Binder design against a toxin from Actinomycetota

The target is a toxin from Actinomycetota, or possibly one domain of it.

Target sequence: MELSEAPIWASARRHGVDDADIRHVLRNFFATADDRVDDDVTLFLGADRAGNLVEVGVLDTDEGPVIIHAMRGRIERFFPLRG

Starting binder sequence: SMSKEEEALLIMLELYEKSKEILKKKSGEKFKELLEELSKFSRGFLEGAISYLKNGDEKKMEEVKKEAKKKEDDPVMKEIYNLFFKKFEEVKKQ

This is the structural model for those sequences.
Amino acid sequence: MELSEAPIWASARRHGVDDADIRHVLRNFFATADDRVDDDVTLFLGADRAGNLVEVGVLDTDEGPVIIHAMRGRIERFFPLRG
Amino acid sequence: SMSKEEEALLIMLELYEKSKEILKKKSGEKFKELLEELSKFSRGFLEGAISYLKNGDEKKMEEVKKEAKKKEDDPVMKEIYNLFFKKFEEVKKQ
């Protein structure tokens, strides 16, 4: 199963990103980052179908990937905070 | 301080936003089509910029330039490709 076809959990819909935009990001992402709290979660940065930047979180489980998070407009997790 | 990957990503994202604004103004009915081309091109540019910044390797960026040449029939996309490659030349001079 392709990553973009993974199940989408309710948590991924909480910030109003449509399922189709989530899947579009996962087909065409620019960058990844590891989640700092849960090392089974990978964050993906890409653009939705209208060109807005979206962060998508994917949980790696024994039964395959699951999409658990999506939020438009935040890119800070792909850059370290200035020290 | 930022890693080379982060520097390349910032450069690409700034160019992406500028190019999206160009598309909004000039693409007319082709906006969605050209936005998809911009996304694919931007991803390739990012990979080329990372390869250059980390290893001094221009092979990936030369591939990106060759692919852009095949698709520059559209004058709006030609303007956008030139914007990206002008920035890359500036980066190489630092």
């Amino acid at each position: 199963m392709e990553l973009s076809e993974a199940p989408i959990w309710a948590s991924a819909r909480r910030h109003g990103v449509d399922d189709a935009d989530i899947r579009h990001v996962l087909r065409n992402f620019f960058a990844t980052a590891d989640d700092r709290v849960d090392d089974d979660v990978t964050l993906f940065l890409g653009a939705d179908r209208a060109g807005n930047l979206v962060e998508v979180g994917v949980l790696d489980t024994d039964e395959g990937p699951v999409i658990i998070h999506a939020m438009r407009g935040r890119i800070e997790r792909f850059f370290p905070l200035r020290g | 301080s930022m890693s080379k990957e982060e520097e390349a990503l910032l450069i690409m994202l700034e160019l992406y936003e500028k190019s999206k604004e160009i598309l909004k103004k000039k693409s007319g009915e082709k906006f969605k089509e050209l936005l998809e081309e911009l996304s694919k091109f931007s991803r390739g540019f990012l990979e080329g910029a990372i390869s250059y910044l980390k290893n001094g390797d221009e092979k990936k960026m030369e591939e990106v330039k060759k692919e852009a040449k095949k698709k520059e029939d559209d004058p709006v996309m030609k303007e956008i490709y030139n914007l990206f490659f002008k920035k890359f030349e500036e980066v190489k001079k630092q």

Nothing here was tested in an assay, so every structure and every effect on binding is a model's prediction.

Compare the starting binder with a design carrying the swaps L9->I/L35->F: which binds the target more tightly?

Prediction: The starting binder, by a wide margin, so it stands as the current lead. Its L9, on helix 1, rests against target A31 and F79, while L35, on helix 2, meets target A50 and G51. Both replacements are hydrophobic but differently shaped, and the model cannot place this design reliably. Either swap could be responsible.

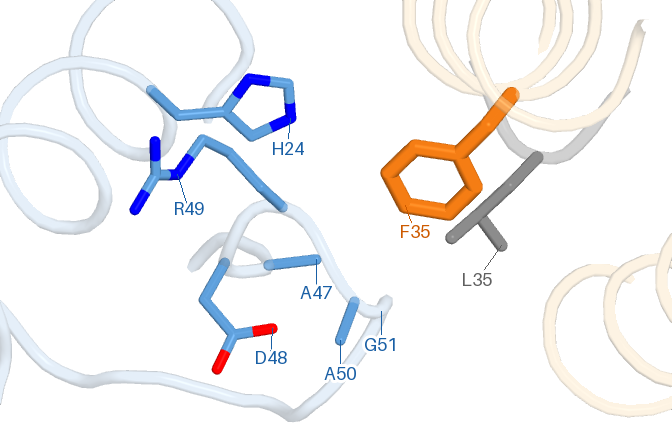
L35->F near target A47, R49, A50 and G51, with the old side chain gray, the new one orange and target residues blue. The close-ups each come from a single predicted structure, whose polar contacts are dashed; a bond that most other predictions lack is treated as absent in the text.

What is the call on L9->V/L35->Q: keep, cut or indifferent?

Prediction: Cut; binding worsens. The shorter V9 still reaches target F79 but loses A31, and polar Q35 retains target G51 but loses A50. Binder Y16 gains a hydrogen bond to the target G51 backbone, which may not make up for the thinner hydrophobic packing.

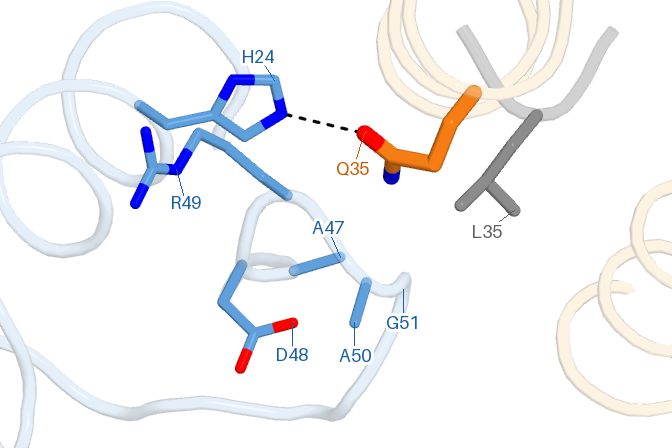
L35->Q beside target A47, R49, A50 and G51.

Is L13->F a gain, a loss or a wash?

Prediction: A large loss. Binder L13 sits on helix 1 against target F30 and L53, and with phenylalanine there no dependable bound structure emerges. The patch is hydrophobic, so the bulk and shape of the ring are likelier problems than its chemistry.

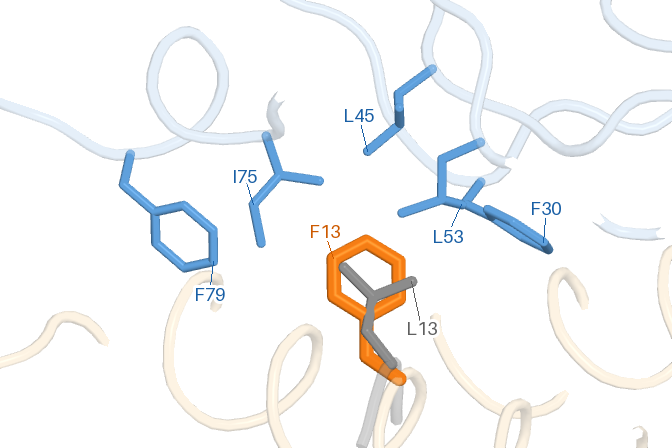
L13->F among target F30, L45, L53, I75 and F79.

If we make S1->G/L35->K, do we lose affinity?

Prediction: No, affinity is about the same, and the current lead stays. The binder's first residue goes from no lasting contact to grazing target L81. K35 gives up target G51 but lies along R49 and A50 and hydrogen bonds to the R49 backbone. Lysine's long carbon stem can plausibly stand in for leucine while its tip finds a polar partner.

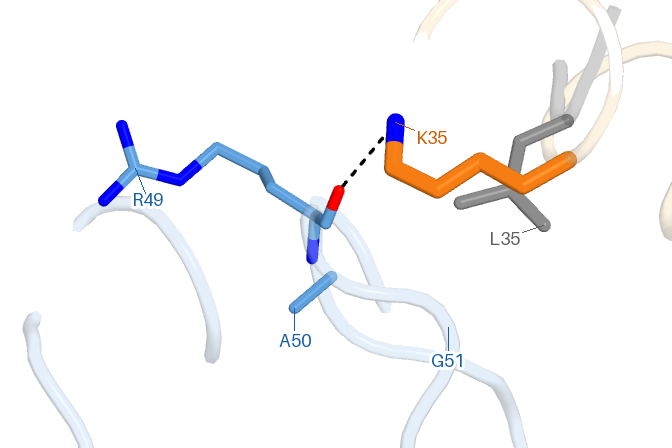
L35->K beside target R49, A50 and G51.

If Y16->H/K32->E were the only difference from the current lead, would binding remain the same?

Prediction: No, it would increase, and this design becomes the current lead. On helix 1, Y16 touches target F30, A47 and G51, whereas the smaller H16 touches only F30. Position 32 just skims target R49 either way, though glutamate replaces a like charge with an opposite one. Binder F31 and L35 gain contact with target A50 and R49, respectively, while binder K20 loses its hydrogen bond to target G51. A closer fit to this loop may help, but neither swap can be credited alone.

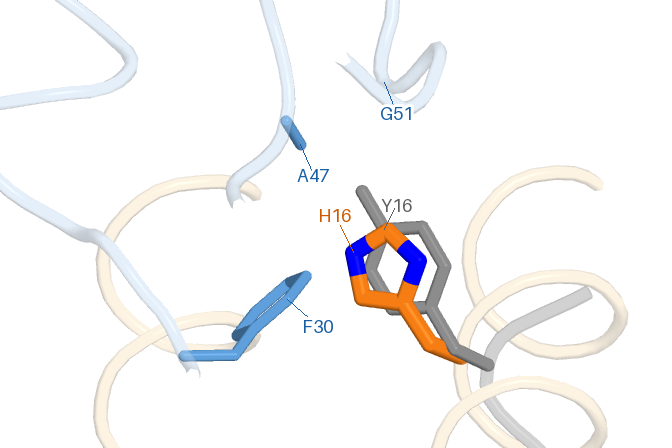
Y16->H near target F30, A47 and G51.

Which holds the target more tightly, the S1->Q/L13->F/R43->D design or the current lead?

Prediction: The current lead. This time F13 finds a place against target L45, L53, I75 and F79, though it lacks leucine's contact with F30. On helix 2, D43 touches target F30 where R43 touched F29. Q1 makes no lasting contact, and nearby binder E6 loses a hydrogen bond to the target L81 backbone. The cost cannot be assigned to one swap, but both designs containing F13 fare worse.

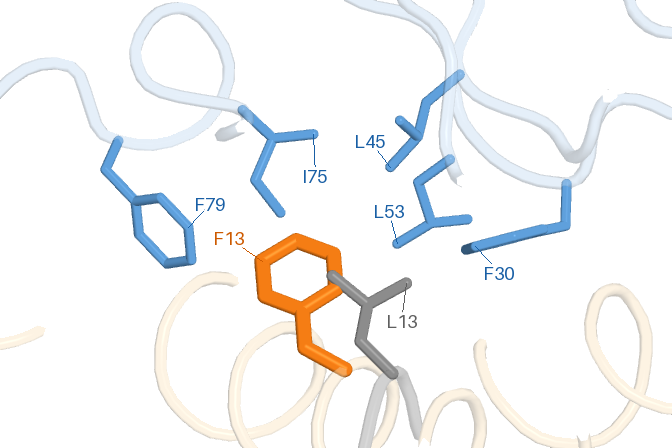
L13->F with target F30, L45, L53, I75 and F79.

Should we keep F31->L/L46->F, cut it or be indifferent?

Prediction: Cut; binding worsens sharply. Both positions lie on helix 2. Binder F46 settles against target F30 and A31, where leucine only brushed F30. However, L31 lacks the contact that binder F31 makes with target A50, and binder L35 leaves target R49. The looser hold on that loop may outweigh the added packing.

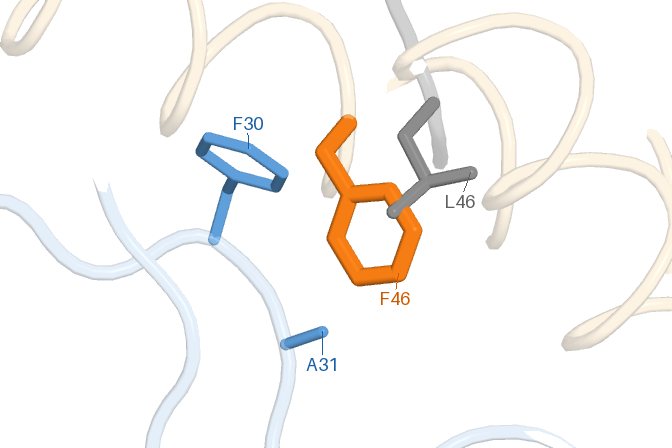
L46->F beside target F30 and A31.

Does L9->E/R43->V come out as a gain, a loss or a wash?

Prediction: A heavy loss. In the current lead, binder L9 lies against target F79 and binder R43 against target F29. The new design has no trustworthy bound structure, so its contacts cannot explain the result. Charge on a hydrophobic patch could be costly, as could a short, branched valine in a helix.

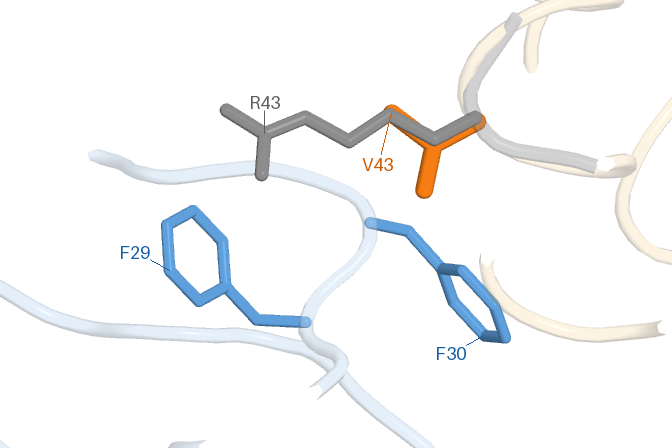
R43->V near target F29 and F30, with the variant laid onto the earlier design's pose.

Would making L13->I cost us affinity?

Prediction: No, we gain it, and this design takes over as the current lead. Binder I13 keeps target L45, L53 and F79 and trades F30 for I75. Binder H16 now hydrogen bonds to the target G51 backbone and touches L53, while binder L46 reaches target A31. Since F13 touches the same target residues as I13, the advantage probably lies in how snugly this compact, branched side chain fits.

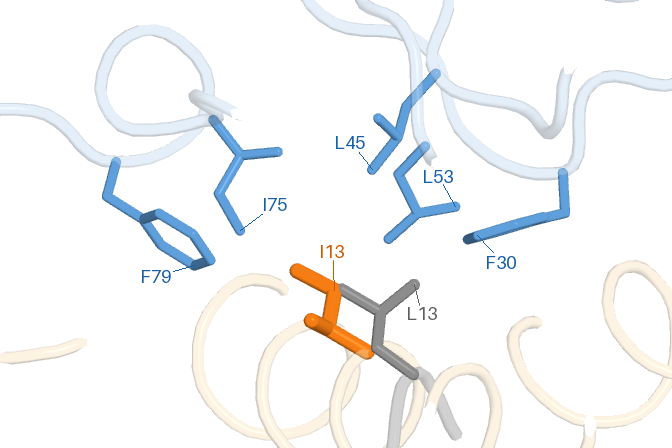
L13->I among target F30, L45, L53, I75 and F79.

With M12->V/H16->M/F31->Y as the only difference, would binding stay the same?

Prediction: No, it would fall steeply. Binder position 12 stays on target F30, and Y31 keeps target A50 while adding a hydrogen bond to its backbone. M16 moves to target F30, abandoning histidine's contact with L53 and its hydrogen bond to G51. Methionine's side chain cannot donate that bond, a plausible cause, though the three swaps are not separated.

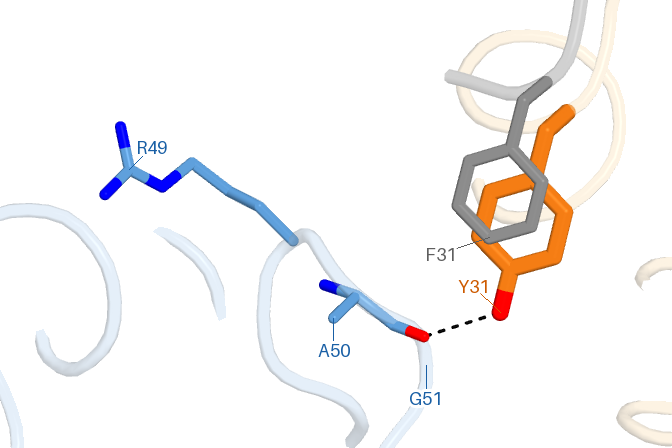
F31->Y beside target R49, A50 and G51.

Between the S42->L design and the current lead, which binds more tightly?

Prediction: The current lead. Position 42, on helix 2, touches target F30 as either serine or leucine, while binder L46 loses target A31 after the swap. Leucine should suit an aromatic partner, but binder M12 also leans on that ring, so the extra bulk may crowd this spot.

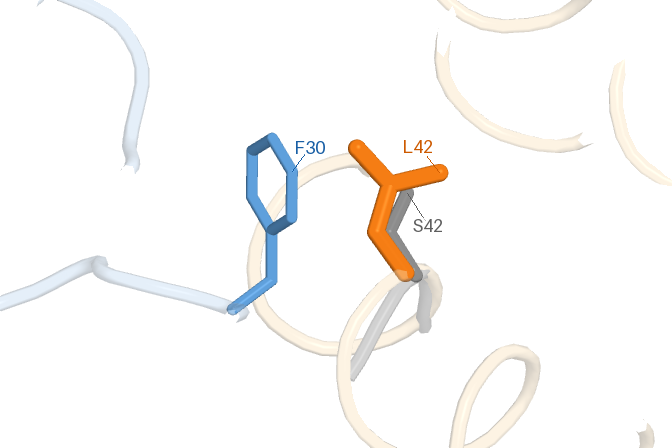
S42->L beside target F30.

Keep, cut or indifferent on H16->F/L35->K?

Prediction: Cut; binding is much worse. In the current lead, binder H16 hydrogen bonds to target G51 and touches L53, and binder L35 rests on target R49 and G51. The new design cannot be placed with any certainty. K35 was tolerated in an earlier setting, so suspicion falls more on F16, whose ring has no hydrogen bond donor.

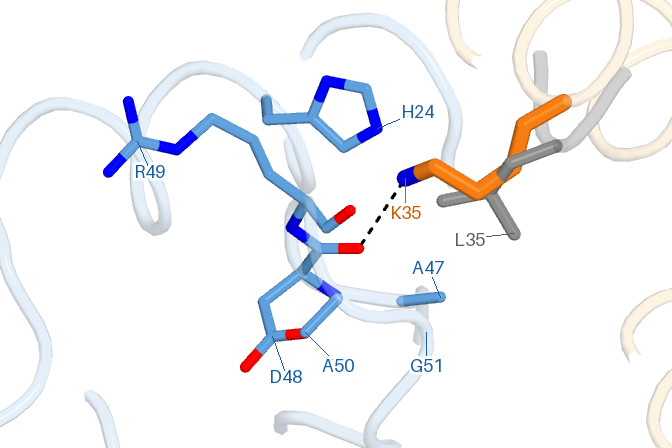
L35->K near target A47, R49, A50 and G51.

How does F31->A come out: gain, loss or wash?

Prediction: A loss. Removing the binder's ring removes its contact with target A50. Binder L35 shifts onto A50 but leaves target R49 and G51, and binder H16 loses target L53. This single swap suggests that F31 both touches the target loop and helps position the neighboring side chains.

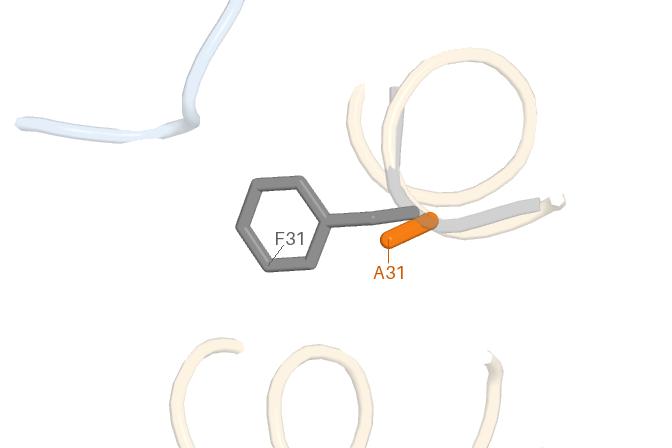
F31->A, with the old binder laid onto the new pose and no target residue close enough to be drawn.

Do we give up affinity by making H16->W/F31->V/L35->N?

Prediction: Yes, affinity falls. Binder W16, which has a ring NH like histidine, preserves the hydrogen bond to target G51 and spreads across F30, A47 and L53. Meanwhile V31 loses target A50 and only grazes R49, and N35 merely skims the target from D48 to G51. The weaker packing from helix 2 is a likely cause, leaving tryptophan's own effect unknown.

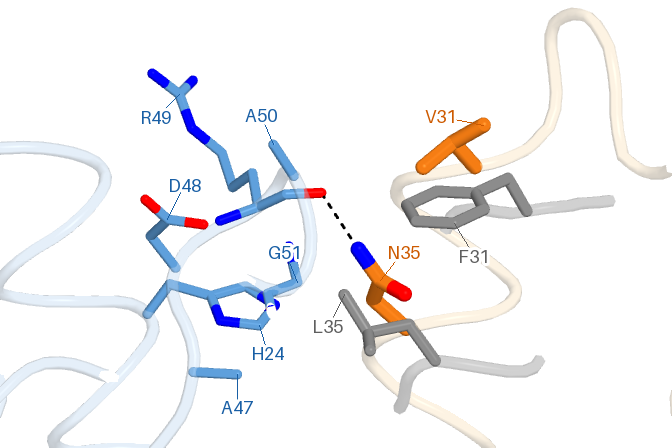
L35->N/F31->V near target D48, R49, A50 and G51.

Would binding be unchanged if only L10->E/L46->Y set a design apart from the current lead?

Prediction: No, it would increase, making this the current lead. On helix 1, L10 touches target F79, whereas E10 forms a salt bridge with target R82. Y46 retains target A31 but lacks leucine's contact with F30. Pairing opposite charges at the edge of the hydrophobic patch may help, although the tyrosine could contribute too.

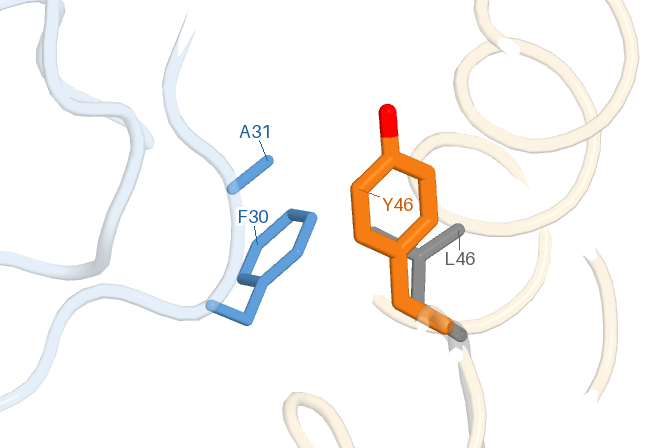
L46->Y beside target F30 and A31.

Set the F31->T design against the current lead: which is the tighter binder?

Prediction: The current lead, by far. The small, polar threonine makes no lasting target contact, whereas phenylalanine reaches target A50. Binder H16 also loses its hydrogen bond to target G51. As with alanine, removing the ring seems to disturb how neighboring residues meet the loop.

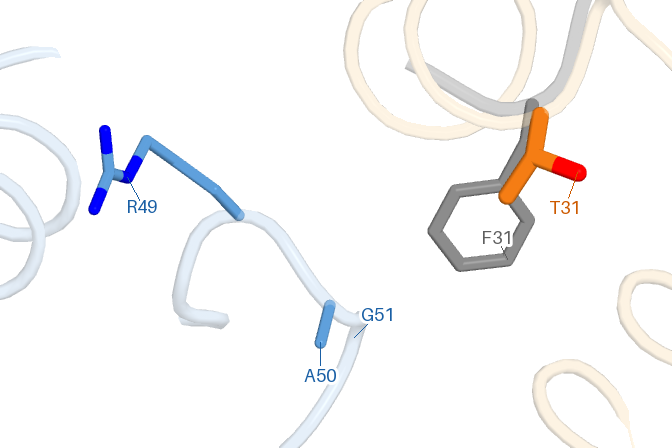
F31->T near target R49, A50 and G51.

What is the verdict on M12->A/S27->A/S42->L: keep, cut or indifferent?

Prediction: Keep; binding improves, and this is now the current lead. Binder positions 12 and 42 both stay on target F30, and binder L9 and Y46 join them, although binder S39 loses a hydrogen bond to the target N28 backbone. Position 27 has no lasting target contact before or after. Since S42->L alone was harmful, shrinking M12 may make room for the leucine, but A27 and the swaps adopted in between could also matter.

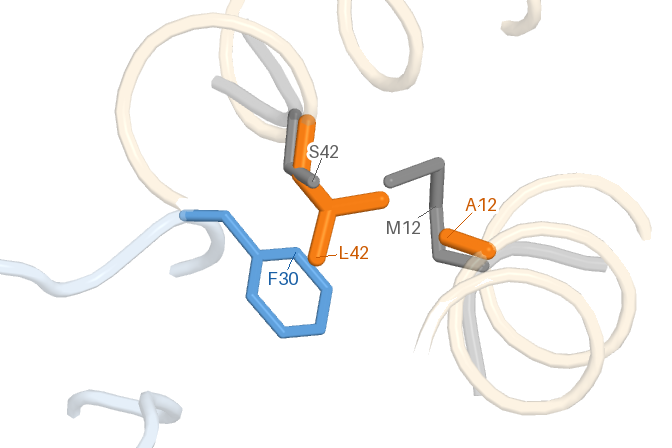
M12->A/S42->L around target F30.

Is K20->S/F31->M a gain, a loss or a wash?

Prediction: A substantial loss. Binder K20, on helix 1, lies against target G51 and hydrogen bonds to N52, whereas S20 bonds to the G51 backbone. M31 still touches target A50, but binder L9 and Y46 both leave target F30. New hydrogen bonds form elsewhere, yet they may not repay that lost packing. The contacts do not show which swap is responsible.

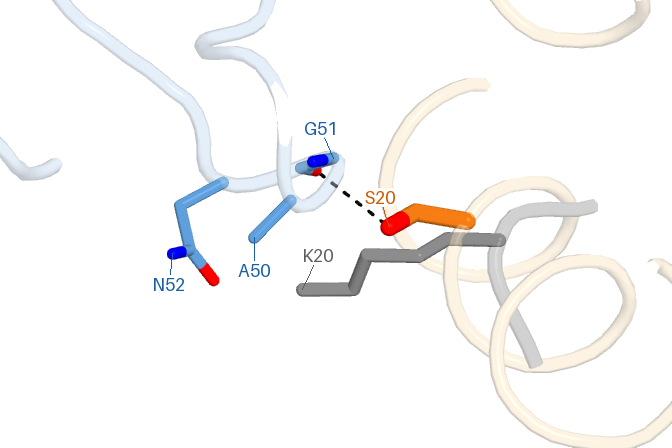
K20->S beside target A50, G51 and N52.

The best design overall carries L10->E/M12->A/L13->I/Y16->H/S27->A/K32->E/S42->L/L46->Y. It is predicted to bind far better than the starting binder, and its interface is modelled with confidence.

Final binder sequence: SMSKEEEALEIAIELHEKSKEILKKKAGEKFEELLEELSKFLRGFYEGAISYLKNGDEKKMEEVKKEAKKKEDDPVMKEIYNLFFKKFEEVKKQ

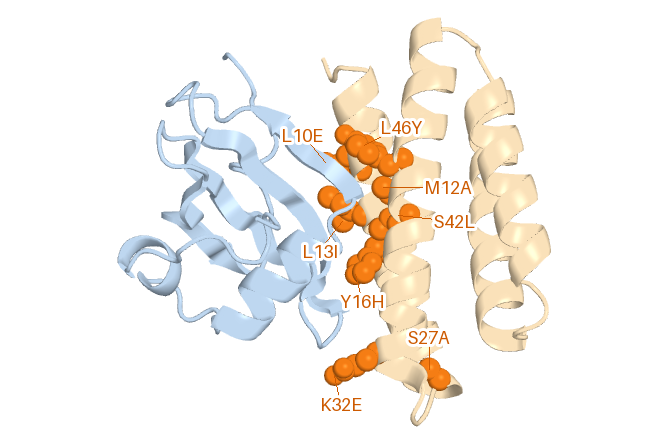
The whole final complex, with the target pale blue, the binder pale orange and side chains that differ from the start as orange spheres.

For this target, the predictions favor two helices that cover a hydrophobic surface and hold the adjoining loop. Target F30 is surrounded by binder L9, A12, L42, R43 and Y46, apparently best with a small residue at 12 when 42 is large. Against target L45 and L53, binder position 13 does better as isoleucine than leucine, and poorly as phenylalanine. Binder L9 also covers target F78 and F79, and every design that replaces it does worse. Nearby, position 10 accepts glutamate, although in the final model it rests on target F79 without the earlier salt bridge.

At the target loop from R49 to N52, the predictions favor histidine at binder position 16 for a hydrogen bond to the G51 backbone, lysine at 20 to reach N52, phenylalanine at 31 against A50, and leucine at 35, where lysine is tolerated in one setting. They argue against small residues at 31 and, less firmly because other swaps came along, against side chains at 16 that cannot donate a hydrogen bond and short polar ones at 35. An added hydrogen bond is a poor predictor of improvement when the surrounding packing is lost.